# Engineering a nanobody against cytidine deaminase

The target is cytidine deaminase from Eubacteriales.

Target sequence: MIKYPIKEAFEARKNAYAPYSNFKVGAALLCNDGSVYRGCNIENASYPITLCAERAALASAVSDGRRDFRAIVIVGGDDYCPPCGMCRQALSEFADSDFEIVLAKSESEVKVYKISELLPESFSLDK

Starting nanobody, numbered sequentially along the chain: EVQLVESGGGVVQPGGSLRLSCVASRIPVFRADMAWYRQTPGNQRDWLATIAMYGLTTYADSVKGRFTVSRDNAKNTVYLQMNSLRPEDTALYYCRDIINDYWGQGTLVTVSS

Co-folded model of the target and the binder:
């Protein structure tokens, strides 16, 4: 049974820099060997420069030489917080068919998706 | 607490246009998969259109080419532009946050001569 790094995602959210939206997001990217890389959103007044929590975690992991990912946990607000479109695309570059996106409201309230479920069929991710 | 509020419904003649708005609170719309549905009395809600992040849209065949979904991140609002309206488009229109399964209260559109 996979233990998702939900606590790590909540801890990462505490560090979010979100003065423009006031919407803090935390992410915890789980590698196949159990290692966890954290991220939080880092907003910029120029929104194209804003870095999502998911991409922050991904950048940290890839910069540390990681390539094999199992799941990412995302927490934001009081509800399930899906990854934005850029984050879905960025994760799909490294995701395989088993990669999971875990949306958490709490340690016990989660929704788990495969990345293909969050991409529209019209954007087929051919191999 | 209110999370999705639709507006912009009204009475319009066939061939006319309306723009519906769905104002979201508590979650940025660029992180939500938002959809529009409509319902006539005695029937299930029919899916019309979905907008995923950053402009990725899909449409039901019955409205493709006539309806356009869009969003404004600054206003945290999703729109449904309805053109070439027909009497059969008369319905209560809802927006929905698909992942969280939240629905607005609906806004009534009546297309009549």
């Amino acid at each position: 049974m996979i233990k998702y790094p939900i606590k790590e995602a909540f801890e990462a959210r505490k560090n979010a820099y979100a003065p423009y939206s006031n919407f803090k997001v935390g992410a915890a990217l789980l590698c196949n060997d159990g290692s966890v890389y954290r991220g939080c959103n880092i907003e910029n007044a120029s929104y194209p420069i804003t870095l999502c929590a998911e991409r922050a975690a991904l950048a940290s992991a890839v910069s540390d030489g990681r390539r094999d990912f199992r799941a990412i946990v995302i927490v934001g607000g009081d509800d399930y917080c899906p990854p934005c479109g850029m984050c879905r695309q960025a994760l799909s570059e490294f995701a395989d068919s088993d990669f999971e996106i875990v949306l958490a409201k709490s340690e016990s309230e989660v929704k788990v998706y495969k990345i293909s479920e969050l991409l529209p069929e019209s954007f087929s991710l051919d191999k | 607490e209110v999370q999705l509020v639709e507006s912009g419904g009204g009475v319009v003649q066939p061939g006319g246009s309306l723009r519906l708005s769905c104002v979201a609170s508590r979650i940025p719309v660029f992180r939500a998969d938002m959809a529009w549905y409509r319902q006539t009395p005695g029937n299930q809600r029919d899916w019309l259109a979905t907008i995923a992040m950053y402009g990725l849209t899909t449409y039901a065949d019955s409205v493709k080419g006539r309806f356009t979904v869009s969003r404004d991140n600054a206003k945290n609002t999703v729109y449904l532009q309805m053109n070439s309206l027909r009497p059969e488009d008369t319905a209560l229109y809802y927006c929905r946050d698909i992942i969280n399964d939240y629905w607005g209260q609906g806004t009534l559109v009546t297309v009549s001569s």

Every structure and outcome here comes from computational prediction, with nothing measured in the laboratory.

## CDR3 and CDR2

The first round makes the substitution I99Y in the nanobody's CDR3, and the calculation disfavors it. Tyrosine puts a broad ring with a polar tip in place of a compact, branched hydrocarbon. Neither version can be placed reliably on the target, so no contacts explain the difference. The starting design is kept.

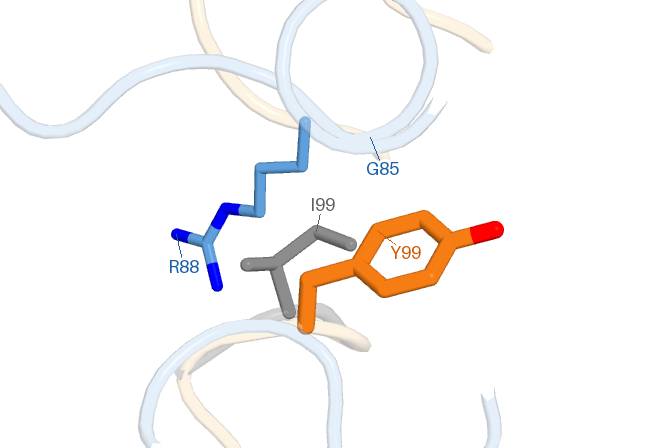
I99Y near target G85 and R88, with the old binder laid onto the new pose, the old side chain in gray, the new one in orange and target residues in blue. Only one of the repeated predictions is pictured each time, with dashes for its possible hydrogen bonds; some don't hold up in repeat predictions, and the text doesn't count them.

Round 2 introduces T58E in CDR2, which is favored. The nanobody now has a credible position on the target. The new glutamate makes no consistent target contact, however, so its own interactions do not account for the gain. E58 is carried forward.

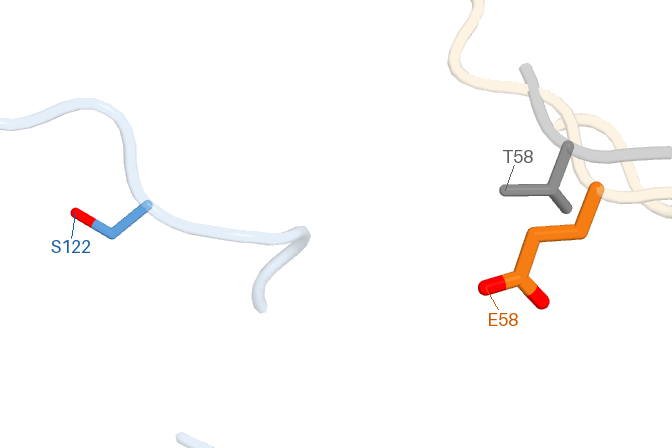
T58E, shown with target S122.

In round 3, I99L is strongly disfavored against the best design so far. The binder's I99 rests against target P82, L103 and Y113, a largely hydrophobic patch, while its backbone hydrogen-bonds to target K111. With leucine, the placement of the whole nanobody becomes uncertain. The two side chains have the same atoms but branch at different carbons, which suggests that this patch selects for shape as well as hydrophobicity. Isoleucine stays.

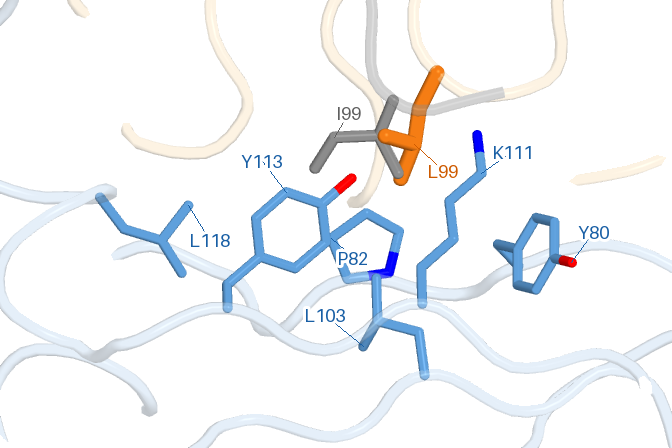
I99L among target P82, L103, K111 and Y113.

Round 4 combines R26W/Y54F/I99V, a set the calculation disfavors. Beforehand, the binder's R26 forms a salt bridge with target D78, and its Y54 lies against target G85, M86 and Q89, hydrogen-bonding to the backbone of that glycine. The substitutions remove the charge at 26, the hydroxyl at 54 and a carbon from the hydrophobic contact at 99. No dependable complex results, and the loss cannot be assigned to any one change. All three are dropped.

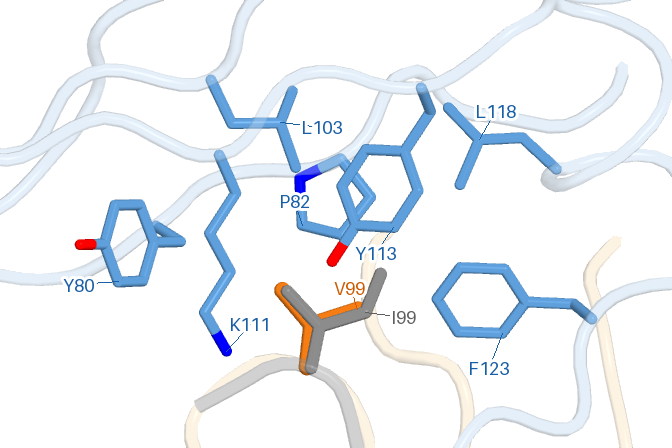
I99V, with target P82, L103, Y113 and F123.

The calculation favors M53A, the CDR2 substitution of round 5. Methionine spreads across target G85, R88, L119 and P120, whereas alanine only grazes target P83, G85 and R88. Elsewhere, the binder's Y54 gives up its hydrogen bond to the target G85 backbone, and the backbone of its R31 gains one to target R88. A plausible reading is that removing bulk lets the neighboring loops settle better, so a side chain that touches the target is not necessarily helping. A53 joins E58 in the best design so far.

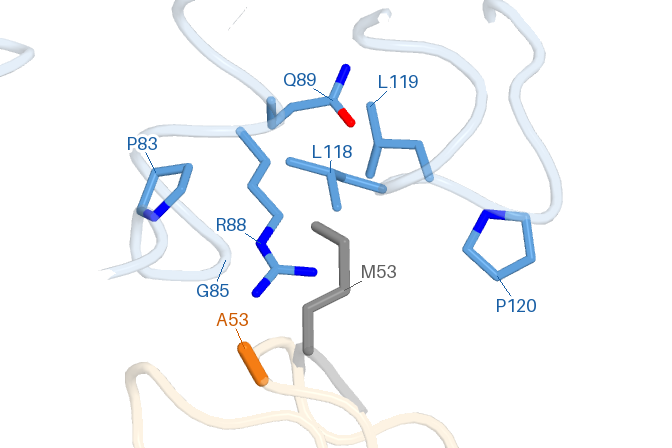
M53A beside target P83, G85, R88, L119 and P120.

## CDR1 and its neighboring loops

Round 6 tests R26Q/D33Y/N100Q, and the result is heavily disfavored. The binder's R26 by now only brushes target F23, but its D33 forms a salt bridge with target R88, and its N100 sits against target Y80 and hydrogen-bonds to that residue's backbone. Tyrosine cannot supply aspartate's charge, and glutamine carries its amide a carbon farther out than asparagine. Either could help explain why the variant has no well-defined position, though the round does not separate the three changes. None is kept.

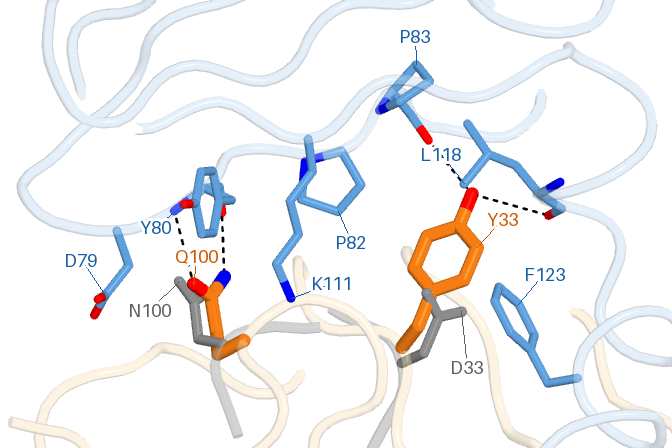
D33Y and N100Q, with target D79, Y80, P82 and F123.

R26Y, made alone in round 7, comes out favored. The arginine's faint contact with target F23 gives way to a tyrosine lying against target D79. The binder's V2 loses its packing and backbone hydrogen bond with that aspartate, while its I27 gains contact with target C81 and its T50 and A52 with target F123. The benefit may therefore come from a small adjustment across the interface as well as from the ring itself. Y26 is carried forward.

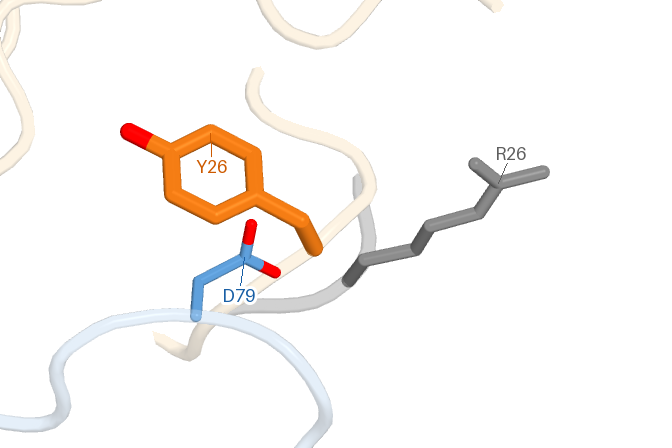
R26Y next to target D79.

Round 8 brings R31I/A52G/Y102K, which the calculation disfavors by a wide margin. The binder's R31 is extensively engaged: it lies against target V25, C81 and C84, forms a salt bridge with target E54, hydrogen-bonds to the backbone of target P82, and bonds through its own backbone to target R88. Isoleucine has neither its reach nor its charge. Glycine also removes the methyl group at 52, which meets target F123, and lysine replaces a tyrosine that both touches and hydrogen-bonds to target D79. The modelled complex becomes unreliable, possibly through all three changes, and the set is discarded.

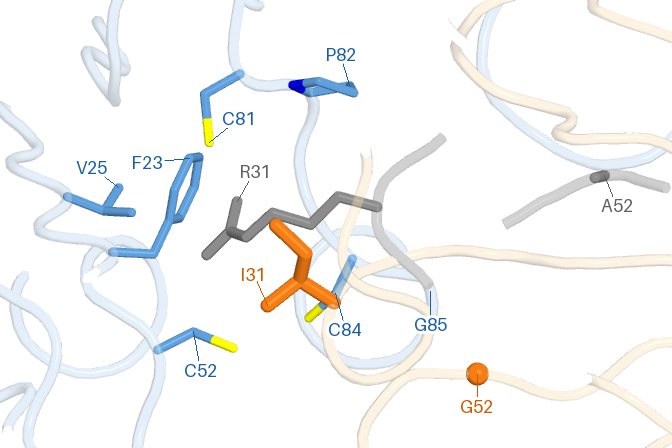
R31I and A52G, with target V25, C81, P82 and C84.

In round 9 the substitution is Y26W, and it is disfavored. Tryptophan rests on target D79 just as tyrosine does, so the contacts leave the result unexplained. The larger ring system may simply suit this polar spot less well. Tyrosine remains.

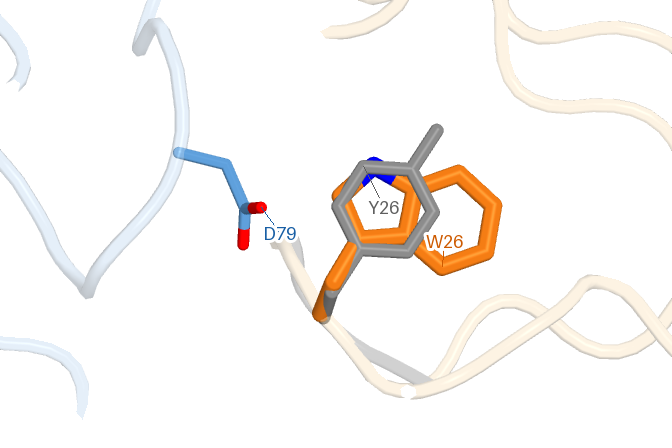
Y26W alongside target D79.

Round 10 makes I99D in CDR3, which is sharply disfavored. Isoleucine here contacts target P82 and Y113 and keeps its backbone hydrogen bond to target K111, while the aspartate variant finds no convincing placement. Burying a carboxylate against nonpolar groups costs it its surrounding water, which probably adds to the demand for shape suggested by leucine. I99 is retained.

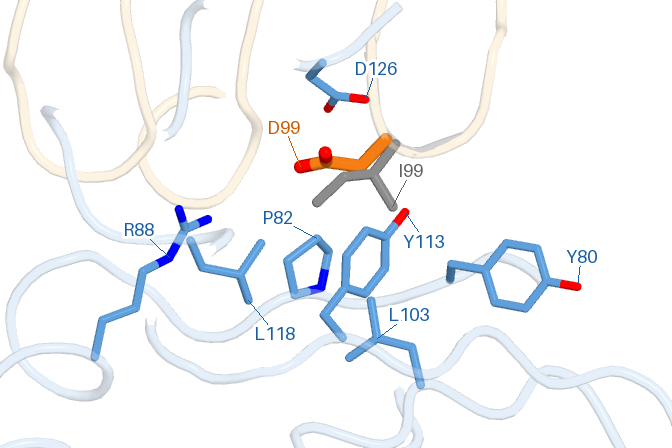
I99D, with the variant laid onto the earlier design's pose, near target P82, L103 and Y113.

The calculation is indifferent to I27L in round 11. Both side chains lie against target F23 and C81. The same exchange of isomers is very costly at position 99, so how conservative a substitution is depends on its site, and this CDR1 position seems to accept either branching pattern. The best design so far keeps I27.

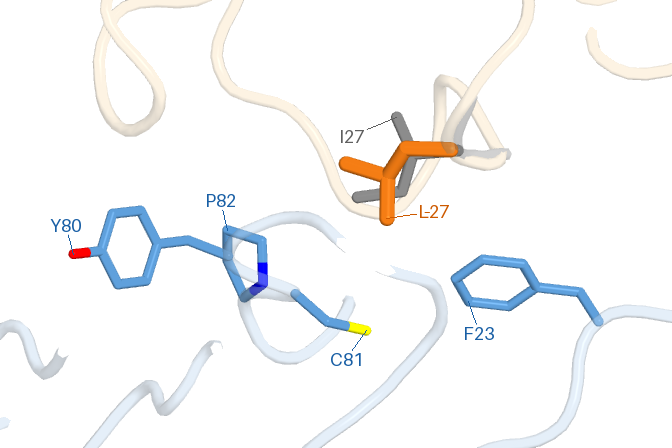
I27L beside target F23, Y80, C81 and P82.

Round 12 tries R31D, and the calculation strongly disfavors it. A short, negative side chain replaces the long, positive one that pairs with target E54 and reaches the backbone of target P82. The nanobody can no longer be positioned with confidence. Unlike round 8, this result isolates position 31, where lost reach and repulsion from the target's glutamate are both likely costs. Arginine stays.

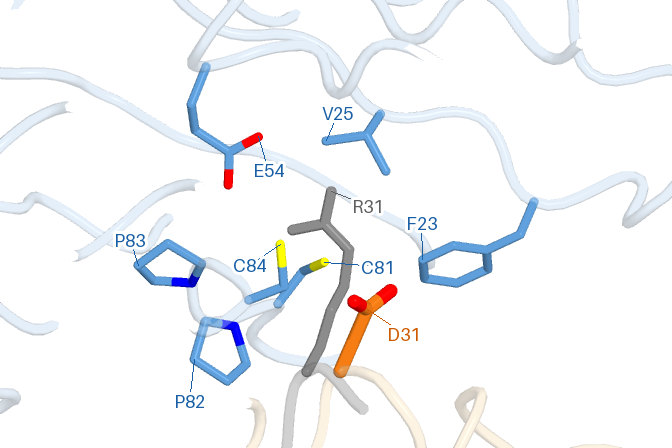
R31D among target V25, E54, C81, P82 and C84.

## The CDR2 and CDR1 contact surfaces

L56M, in round 13, is neither favored nor disfavored. Methionine takes over leucine's contact with target P120, as might be expected of a nonpolar side chain of similar size. The binder's T50 loses touch with target F123 at no evident net cost. L56 remains in the best design so far.

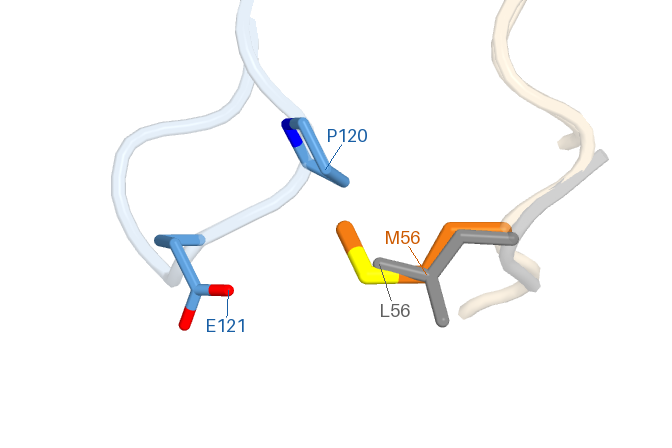
L56M near target P120 and E121.

Round 14 alters CDR1 with Y26R/P28I/R31H and is heavily disfavored. The substitutions replace the tyrosine on target D79, the proline on target F23 and the arginine paired with target E54, leaving no trustworthy model of the complex. Histidine is shorter than arginine and mostly uncharged at neutral pH, and losing proline may loosen the loop. Earlier single substitutions point to positions 26 and 31, but their shares here are unknown. The set is dropped.

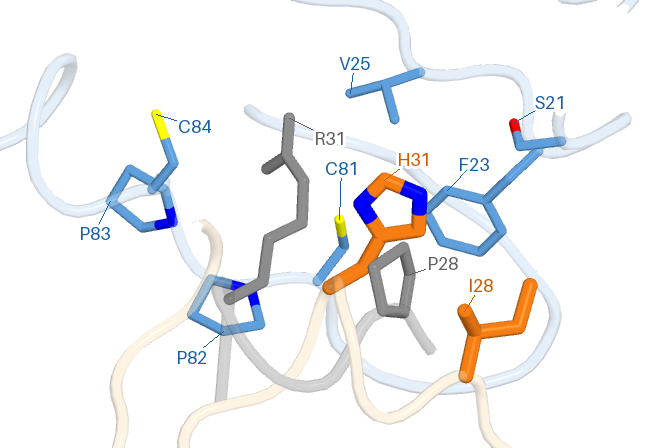
R31H and P28I, with target F23, V25, C81 and C84.

Round 15 joins I27L/Y54T/L56A and is favored. Leucine at 27 preserves the contacts with target F23 and C81. In CDR2, Y54 covers target G85, R88, L119 and P120, whereas threonine meets only the glycine, and alanine at 56 still reaches target P120. Because I27L alone makes little difference, the gain probably comes from the smaller CDR2 side chains, echoing M53A, although positions 54 and 56 cannot be told apart. All three substitutions are carried forward.

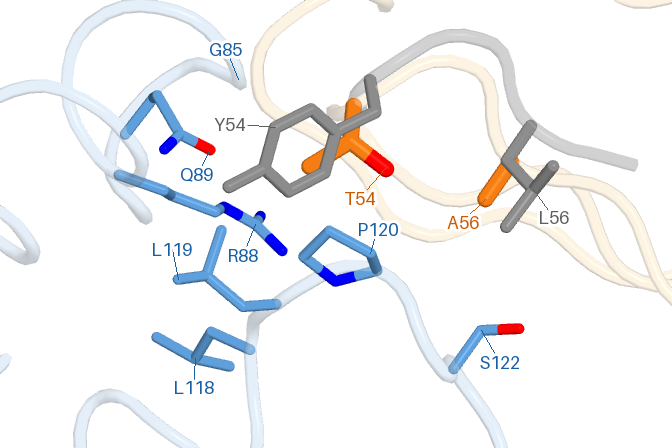
Y54T and L56A beside target G85, R88, L119 and P120.

## Around the target loop from D79 to C84

In round 16, F30Y leaves the calculation essentially unmoved. Either ring at this CDR1 position lies against target C84, and the added hydroxyl gains no hydrogen bond to the target. The binder's I99 loses its contact with target L103 without an apparent overall penalty. F30 is kept.

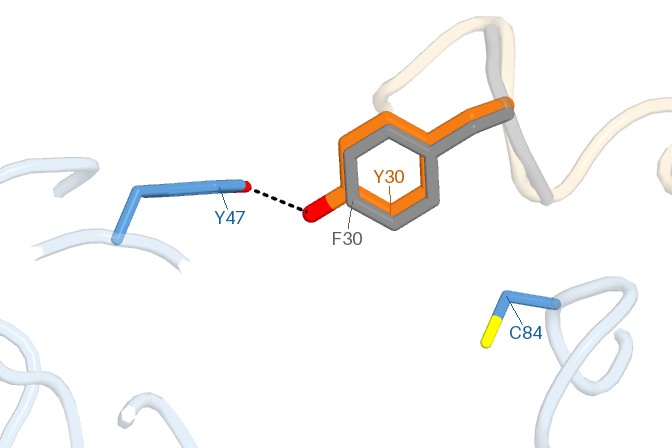
F30Y, shown with target Y47 and C84.

Round 17 introduces N100R in CDR3, which is strongly disfavored. Arginine retains the hydrogen bond to the backbone of target Y80, but its packing moves from that tyrosine to target D79. Meanwhile, the binder's Y26 leaves target D79, its L27 leaves target C81, and its R31 loses the backbone hydrogen bond to target R88. The long side chain appears to unsettle CDR1, so placing a positive residue beside a negative one is no guarantee of a gain. Asparagine stays.

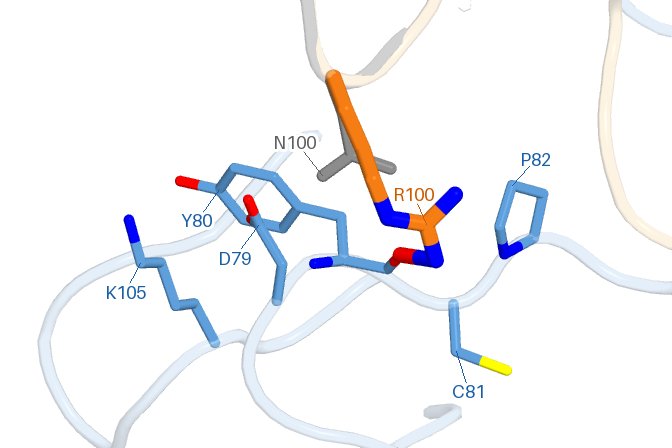
N100R near target D79, Y80, C81 and K105.

With R31G, round 18 is disfavored by a large margin. The nanobody still has a modelled position, but glycine merely skims target P82, P83, C84 and R88. The arginine's close packing, hydrogen bonds and salt bridge to target E54 are gone, as is the contact between the binder's L27 and target C81. Since glycine brings no opposing charge, the result suggests that arginine's own interactions matter, though added backbone flexibility could also contribute. R31 is retained.

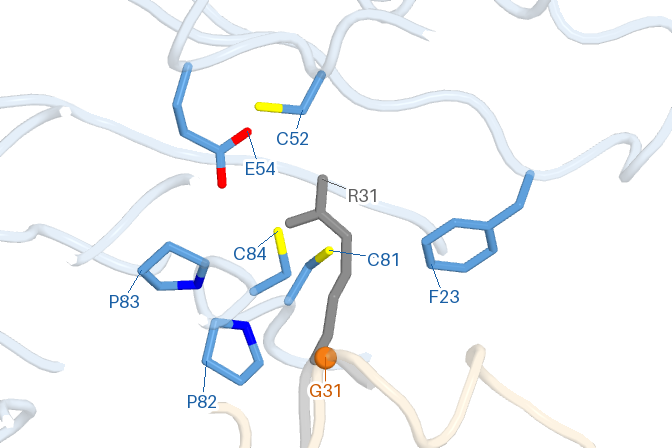
R31G among target E54, C81, P82, P83 and C84.

Round 19 makes the reversion L27I, and the calculation shows no clear preference. The contacts with target F23 and C81 persist, as in round 11. This supports the inference that the gain in round 15 arises in CDR2. The best design so far keeps L27.

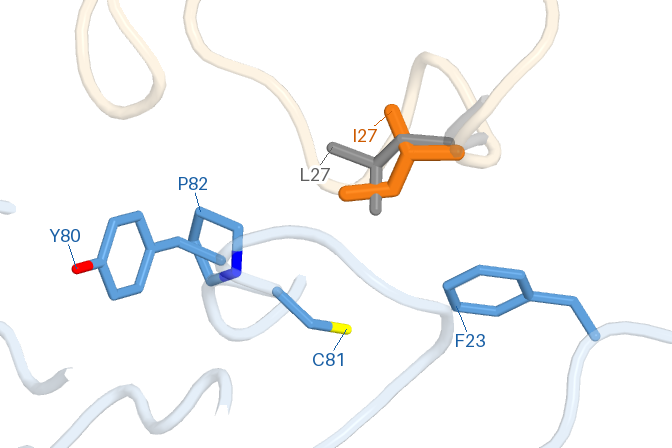
L27I beside target F23, Y80, C81 and P82.

## The interface as a whole

The best design overall is that of round 15, which carries R26Y/I27L/M53A/Y54T/L56A/T58E. It is strongly favored over the starting nanobody, and its interface is predicted with confidence.

Final sequence: EVQLVESGGGVVQPGGSLRLSCVASYLPVFRADMAWYRQTPGNQRDWLATIAATGATEYADSVKGRFTVSRDNAKNTVYLQMNSLRPEDTALYYCRDIINDYWGQGTLVTVSS

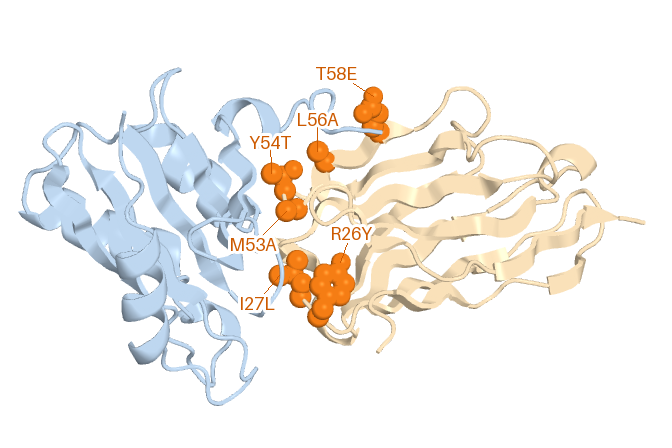
The whole final complex, with the target in pale blue, the binder in pale orange and the side chains that differ from the start as orange spheres.

The predictions most clearly favor a binder with arginine at 31 and isoleucine at 99. R31 supplies a positive charge for target E54 and the length to lie along target V25, C81 and C84. I99 fits the patch of target P82, L103 and Y113, where even leucine is a poor replacement. Next to it, asparagine at 100 bonds to the backbone of target Y80 and is much preferred to arginine. At 26, tyrosine on target D79 is preferred to both arginine and tryptophan.

Facing the target surface around C84, G85 and P120, the predictions favor small CDR2 side chains: alanine at 53 on its own evidence, and threonine at 54 with alanine at 56 as part of a combination. There is latitude at 27, which takes leucine or isoleucine, and at 30, which takes phenylalanine or tyrosine.

Glutamate is favored at 58, and in the final model it forms a salt bridge with target K127, although that contact is absent when the substitution first appears. The binder's framework residues Y37 and W47 lie against the same lysine. Its D33 pairs with target R88, its P28 meets target F23, its I98 meets target L125, and its Y102 hydrogen-bonds to target D79, but none of these supporting residues is tested alone.

The changes to avoid, by these predictions, are removing or reversing the charge at 31, reshaping or charging the side chain at 99, putting a long basic residue at 100, and restoring bulk at 53.